# A minibinder against a bacterial SprT-like domain-containing protein

The target is a SprT-like domain-containing protein from bacteria.

Target sequence: MTVKQIADELCLWQQIEKAVNTILTGESASVLLEKTGQIPIQKSSATRRLGAYVSMGEKPVCIRLQFAQEPDNLKQTFLHEVAHACDHLSRKKGYQSYQRAHGSSWKIWAKELGISPQCRGESPAVRQLHQKRLKLVAVCQKCGAEFHRVRRLNRNRSYTHNRCGGKIQPTNLHKT

Starting binder: SLLESLLDEFGIDSADDDIVVARAIGNFTPDEREVIIELFEDLFESGIADRFPSEEELRAFFAELLANIEIYEY

Folding the sequences together gives this model.
């Protein structure tokens, strides 16, 4: 599953092409479209964030998307991550590691892609999913505080309740 | 599992500001650690462990990945 495949399914590839051809010209635009279109899309189970662009140095690794989002939110999130990829891949070698993720350069891409310049989105559907996945995962042995989380704690590790300093007892509802 | 051992070795845990790992090591935020955990899960599902002749080389691969990874979240 790639950026090109998801953009085609969402009817957004022409919009991406237009943005790239507005900001870049000729061979540079064609190269960026090819590189961006080949980026892997990975399904995210995350419920605190809607998507992520992941890179390693000058190379793209993947775009992660939470597909439980409302359709319009999914399009917004997808284009937000495409803006990061375009911003990253359109830069000259050696400059990428010192740019702010949502700086002026990224905002140019966001504008041409027709998306919000905000750094963080919200999805009522994902927020509801988060609430449905919460389970009792631990209890503080000192103060009795209960911790509800989406992911279970690792039983092979020791955890401390930050506020009171007590030892955290993982619950017997753990799944391996 | 080898996955869990690697996450433990690199100090990558789902713990947050309220539930502190006793010997936590890492420069990542809780949200970044969630991305890293899912990335490691996906790599292992793809058979990454079988692509290296030794665990030492596999660890070196993940160490390099973590040293150079950048995460831009929405």
């Amino acid at each position: 599953m790639t950026v090109k495949q998801i953009a085609d399914e969402l009817c957004l590839w022409q919009q991406i092409e237009k943005a790239v051809n507005t900001i870049l010209t000729g061979e540079s635009a064609s190269v960026l479209l090819e590189k961006t279109g080949q980026i892997p899309i990975q399904k995210s189970s995350a419920t605190r964030r809607l998507g992520a662009y992941v890179s390693m140095g000058e190379k793209p690794v993947c775009i992660r998307l939470q597909f439980a989002q409302e359709p319009d939110n999914l399009k917004q999130t997808f284009l937000h991550e495409v803006a990061h990829a375009c911003d990253h891949l359109s830069r000259k070698k050696g400059y990428q590691s010192y740019q702010r993720a949502h700086g002026s350069s990224w905002k140019i891409w966001a504008k041409e892609l027709g998306i919000s310049p905000q750094c963080r989105g919200e999805s009522p559907a994902v927020r509801q999913l988060h609430q449905k996945r919460l389970k009792l995962v631990a209890v503080c042995q000192k103060c009795g505080a209960e911790f509800h989380r989406v992911r279970r704690l690792n039983r092979n590790r020791s955890y401390t309740h930050n506020r009171c300093g007590g030892k955290i007892q993982p619950t017997n509802l753990h799944k391996t | 599992s080898l996955l869990e051992s690697l996450l433990d070795e690199f100090g990558i845990d789902s713990a947050d500001d309220d539930i502190v790992v006793a010997r936590a090591i890492g420069n990542f935020t809780p949200d970044e650690r969630e991305v890293i955990i899912e990335l490691f899960e996906d790599l292992f599902e793809s058979g990454i462990a079988d692509r290296f002749p030794s665990e030492e080389e596999l660890r070196a691969f993940f160490a390099e990945l973590l040293a150079n990874i950048e995460i831009y979240e929405y």

Every structure and outcome here comes from computational prediction, and none from a laboratory measurement.

## The binder's second helix and its strands

The first trial changes the binder's Glu38→His, and predicted affinity decreases. In the second helix, glutamate forms a salt bridge with the target's Arg64 and hydrogen bonds to Ser44 and the backbone of Ser45 and Ala46. Histidine bonds to Ser45 and Arg151 but loses the salt bridge, suggesting that this site prefers a carboxylate. The starting binder remains the incumbent, the best design so far.

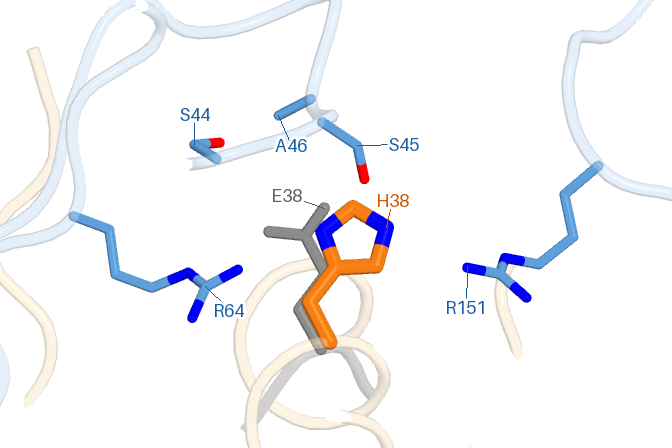
Glu38→His near the target's Ser44, Arg64 and Arg151, with the old side chain gray, the new one orange and target residues blue. In every panel, a dashed line is a polar contact in that particular model; only those that persist from model to model count as bonds in the text.

Val21→Ala, in the binder's first strand, is predicted to be beneficial and is carried forward. Both side chains rest against the target's Tyr159, so the contacts leave the gain unexplained. The smaller one may simply fit more easily.

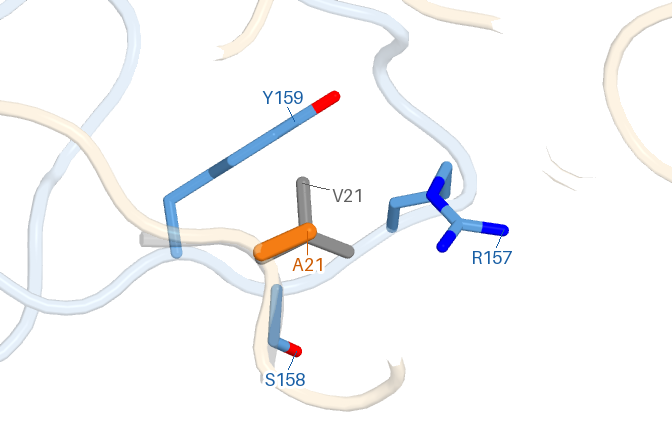
Val21→Ala beside the target's Arg157, Ser158 and Tyr159.

With Ala22→Asp and Glu73→Leu together, predicted binding is stronger, and both join the incumbent. Loop residue 22 keeps its backbone pairing with the target's Ser158, while residue 73, in the second strand, still lies against the target's Arg49. Leucine may suit the aliphatic stem of that arginine, but neither change is tested alone.

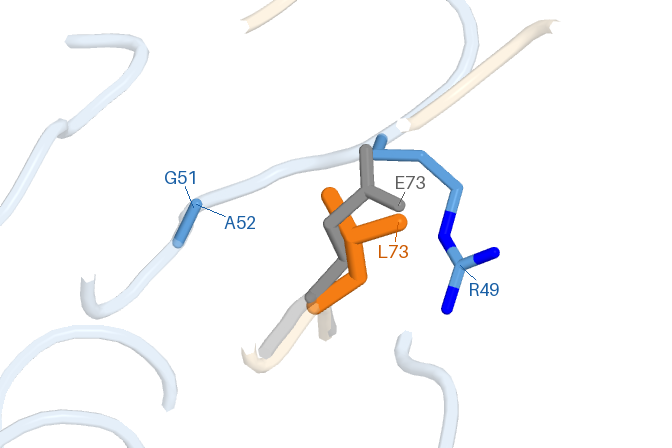
Glu73→Leu beside the target's Arg49, Gly51 and Ala52.

## Around the target's Arg151 and Arg157

A trial of Ala15→Ser, Glu34→Met and Ile71→Trp ranks far lower. Serine keeps the loop's contact with the target's Tyr159. Methionine still touches the target's Arg151 but cannot replace glutamate's salt bridge to it. In the second strand, tryptophan presses on the target's Val54, where isoleucine only grazed Ala52 and Tyr53. Lost charge, added bulk or both could be responsible.

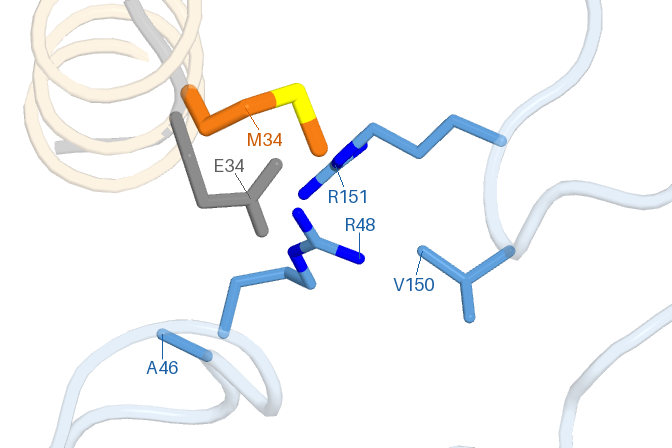
Glu34→Met near the target's Arg48 and Arg151.

Ser14→Asn is predicted to be neutral and is not kept. Either small polar residue in this binder loop touches the target's Arg151 and hydrogen-bonds to the backbone of Arg152.

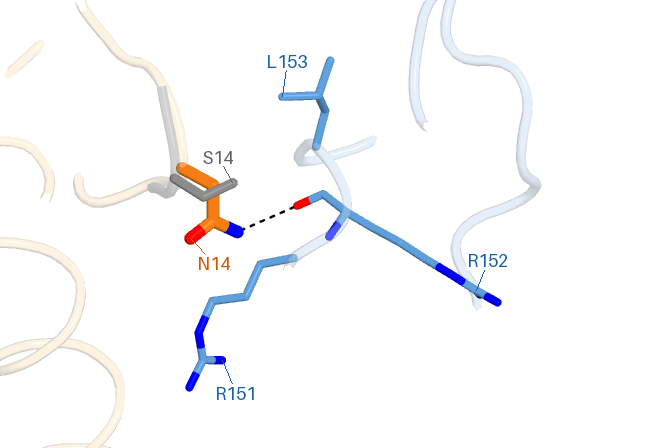
Ser14→Asn beside the target's Arg151, Arg152 and Leu153.

Predicted affinity decreases with Gly11→Asp, Asp13→Met and Asn68→Trp. The binder's salt bridge to the target's Arg157 shifts from loop position 13 to 11, and methionine gives up Asp13's hydrogen bond to the target's Tyr159. Tryptophan, in the third helix, preserves the contacts with the target's Met56 and Gly57. Relocating the charge may be a poor substitute for an aspartate that engages both arginine and tyrosine.

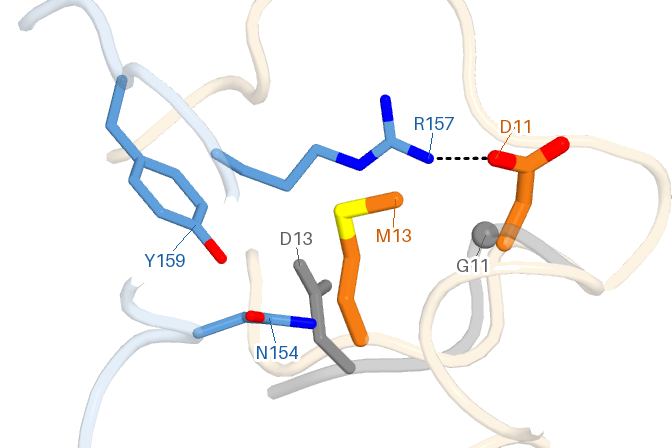
Asp13→Met and Gly11→Asp near the target's Arg157 and Tyr159.

Asp22→Ala with Asp42→Ser leaves predicted binding about the same, so the incumbent stays. Alanine still pairs with the target's Ser158 through the backbone. Serine drops a salt bridge from the second helix to the target's Arg64, which appears dispensable while the binder's Glu38 remains. The tolerated return to Ala22 hints that Leu73 mattered more in the earlier pair.

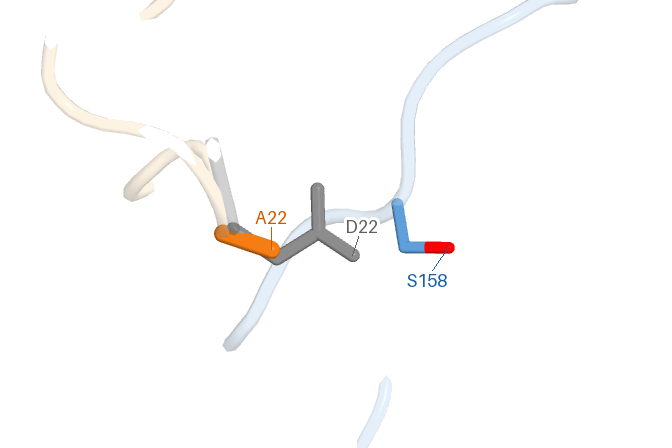
Asp22→Ala beside the target's Ser158.

The combination of Asp8→Phe, Val20→Leu and Arg23→Val is predicted to be neutral and is set aside. In the first helix, phenylalanine trades a salt bridge with the target's Arg157 for packing against it and Asn156. Leucine retains the strand pairing with the target's Thr160. Valine removes a positive charge near Arg157 but loses a backbone hydrogen bond to it. Gains and losses may cancel.

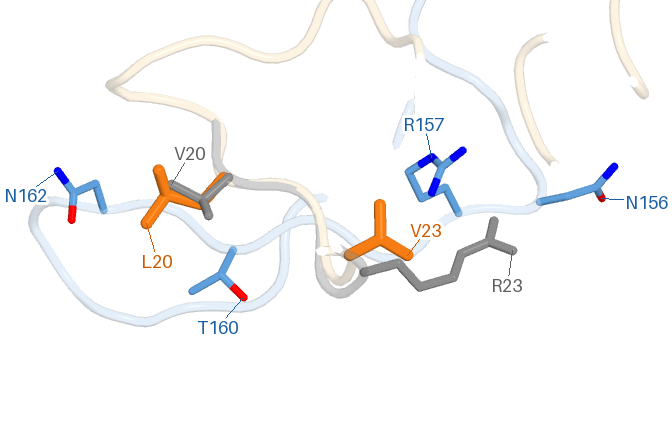
Val20→Leu and Arg23→Val near the target's Asn156, Arg157, Thr160 and Asn162.

## The target's Arg49 region and the binder's loops

Predicted binding is much weaker with Asp16→Met, Ala21→Asp and Asp31→Glu. Methionine forfeits the loop's salt bridge to the target's Arg149. Asp21 gains one to the target's Arg157, but places a charge against Tyr159, where alanine outperformed valine. In the second helix, the longer Glu31 bridges the target's Arg49 and Arg120 instead of Arg48 and Arg49. New ion pairs do not guarantee improvement, though the blame cannot be apportioned.

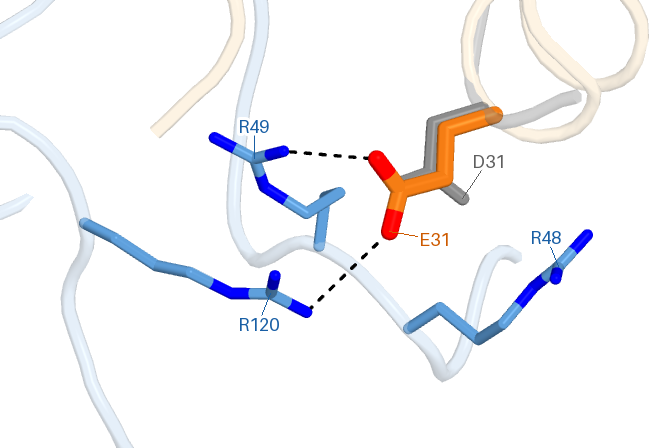
Asp31→Glu among the target's Arg48, Arg49 and Arg120.

Leu73→Lys with Tyr74→Trp is predicted to be strongly deleterious. Lysine leaves the target's Arg49, perhaps repelled by it. The binder's terminal tyrosine nestles among the target's Leu50, Gln76, Thr77, His80 and Cys119 to Gly121. Tryptophan keeps most of these neighbors and hydrogen-bonds to Thr77, but loses Gln76 and the backbone bond to Leu50. Either change could unseat the end of the strand.

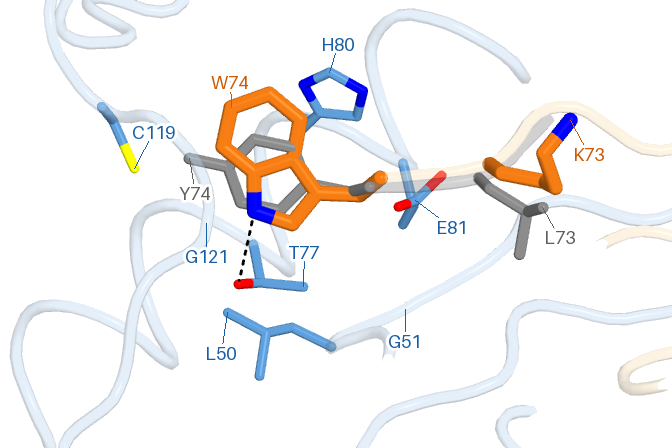
Tyr74→Trp and Leu73→Lys near the target's Leu50, Gly51, Thr77, His80 and Cys119.

Ala24→Ser makes no appreciable difference to predicted affinity and is not adopted. This binder loop position only brushes the target's Arg157 with either side chain, so the added hydroxyl has little to engage.

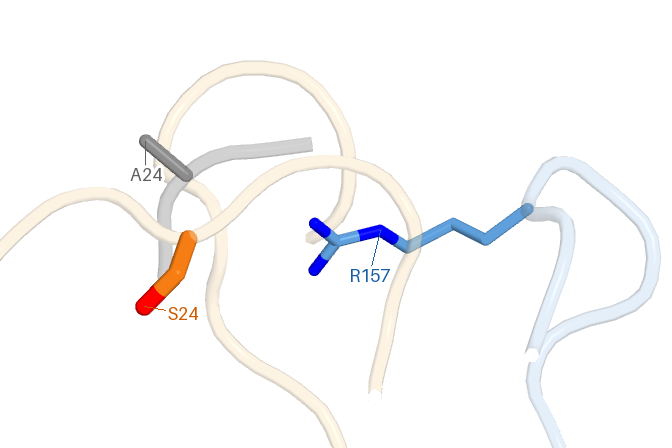
Ala24→Ser near the target's Arg157.

When Asp31→Gly, Glu41→Gln and Leu73→Ile are combined, predicted affinity decreases sharply. Glycine abandons the salt bridges to the target's Arg48 and Arg49 and may loosen the second helix. Glutamine, further along that helix, loses the salt bridge to the target's Arg151, while isoleucine still meets Arg49. Removing acids from such a basic surface is the likeliest cause.

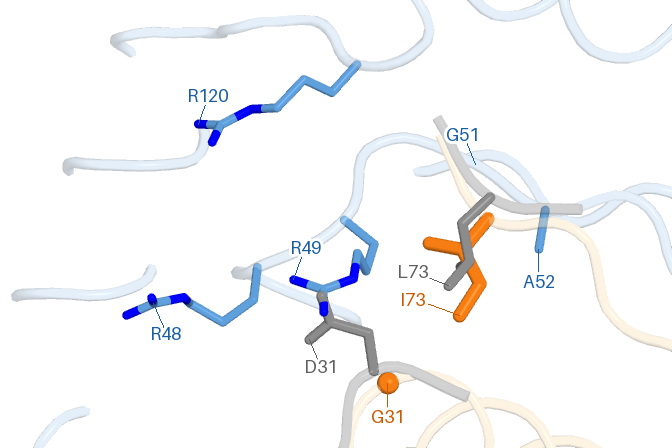
Leu73→Ile and Asp31→Gly near the target's Arg48, Arg49 and Arg120.

## Backbone pairing and the Arg151 flank

The trial of Asp8→Pro, Asp17→Ala and Glu70→Gln ranks about level with the incumbent, which is retained. Proline lies against the target's Asn154 and Arg157 without aspartate's salt bridge. Binder residues 17 and 70 keep their backbone hydrogen bonds to the target's Asn162 and Ser55, respectively. Such bonds need no particular side chain, which may explain why these acids can go.

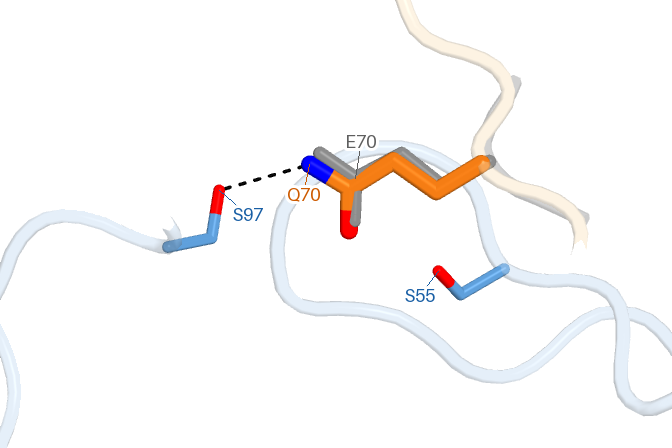
Glu70→Gln near the target's Ser55 and Ser97.

Ile12→Asp, Asp13→Glu and Asp31→Glu together make predicted binding much weaker. The binder's loop rearranges: Asp12 takes over the hydrogen bond to the target's Tyr159, and Glu13 turns from the target's Arg157 to Arg151. Glu31 again exchanges its salt bridge with the target's Arg48 for one with Arg120. Both lengthened acids keep their charge yet change partners, suggesting that reach matters too.

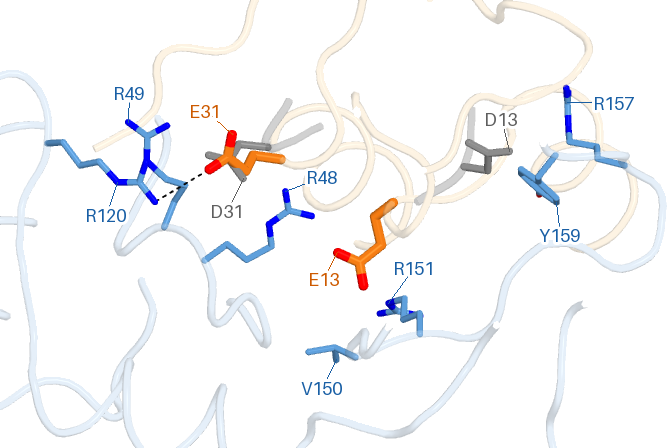
Asp31→Glu and Asp13→Glu near the target's Arg48, Arg49, Arg120, Arg151, Arg157 and Tyr159.

Predicted affinity increases with Gly26→Ser, Ile37→Arg and Glu70→Arg, and all three enter the incumbent. Loop residue 26 has no lasting contact with the target before or after, and Arg70 keeps the backbone pairing with the target's Ser55. Arg37, in the second helix, lies against the target's Arg151 as isoleucine did, despite their like charges. These contacts do not account for the gain.

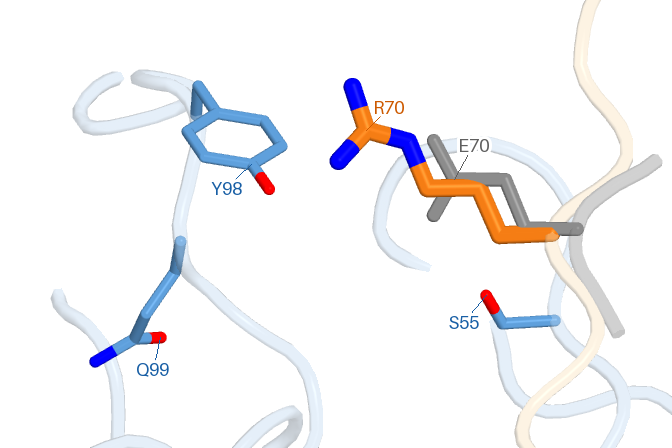
Glu70→Arg near the target's Ser55, Tyr98 and Gln99.

A design with Gly11→Ser, Arg37→Asp and Ile71→Tyr ranks far lower. Serine, like glycine, scarcely reaches the target's Arg157. Aspartate replaces the like-charge contact with a seemingly attractive salt bridge to the target's Arg151. Tyrosine presses on the target's Val54, as tryptophan did earlier. That repetition casts suspicion on large aromatics at binder position 71, although neither is tested alone.

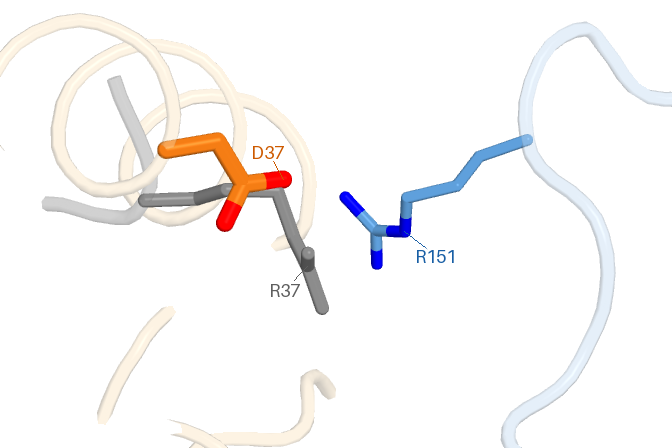
Arg37→Asp beside the target's Arg151.

## The interface as a whole

The best design carries Val21→Ala, Ala22→Asp, Gly26→Ser, Ile37→Arg, Glu70→Arg and Glu73→Leu. It ranks far higher than the starting binder, and its interface is modelled with confidence.

Best binder: SLLESLLDEFGIDSADDDIVADRAISNFTPDEREVIRELFEDLFESGIADRFPSEEELRAFFAELLANIRIYLY

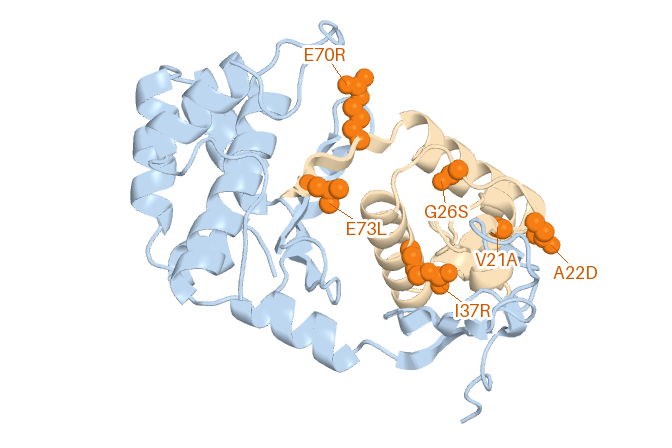
The final complex, with the target pale blue, the binder pale orange and side chains that differ from the start as orange spheres.

The predictions favor a binder that pairs backbone to backbone with two stretches of the target. Binder residues 18 to 22 run along the target's Ser158 to Asn162, with hydrophobic Ile19 against Phe147, Leu153 and Tyr159, and a small nonpolar residue preferred at 21. Binder residues 68 to 74 follow the target's Leu50 to Gly57, with Tyr72 against Tyr53, His84 and Ala101, leucine favored at 73, and tyrosine filling the pocket at 74.

Around these strands, the predictions favor well-placed acids facing the target's arginines. The clearest case is the binder's Glu38 at Arg64. Combined changes also support keeping Asp13 for Arg157, Asp16 for Arg149, Asp31 for Arg49, and Glu34 and Glu41 near Arg151. Binder positions 8, 14, 17, 22, 24, 42 and 70 appear more permissive.

On the same evidence, it seems best to avoid removing or lengthening the aspartates at 13 and 31, placing large aromatics at 71, or combining lysine at 73 with tryptophan at 74. Adding an acid merely because an arginine is nearby is no reliable route to stronger predicted binding.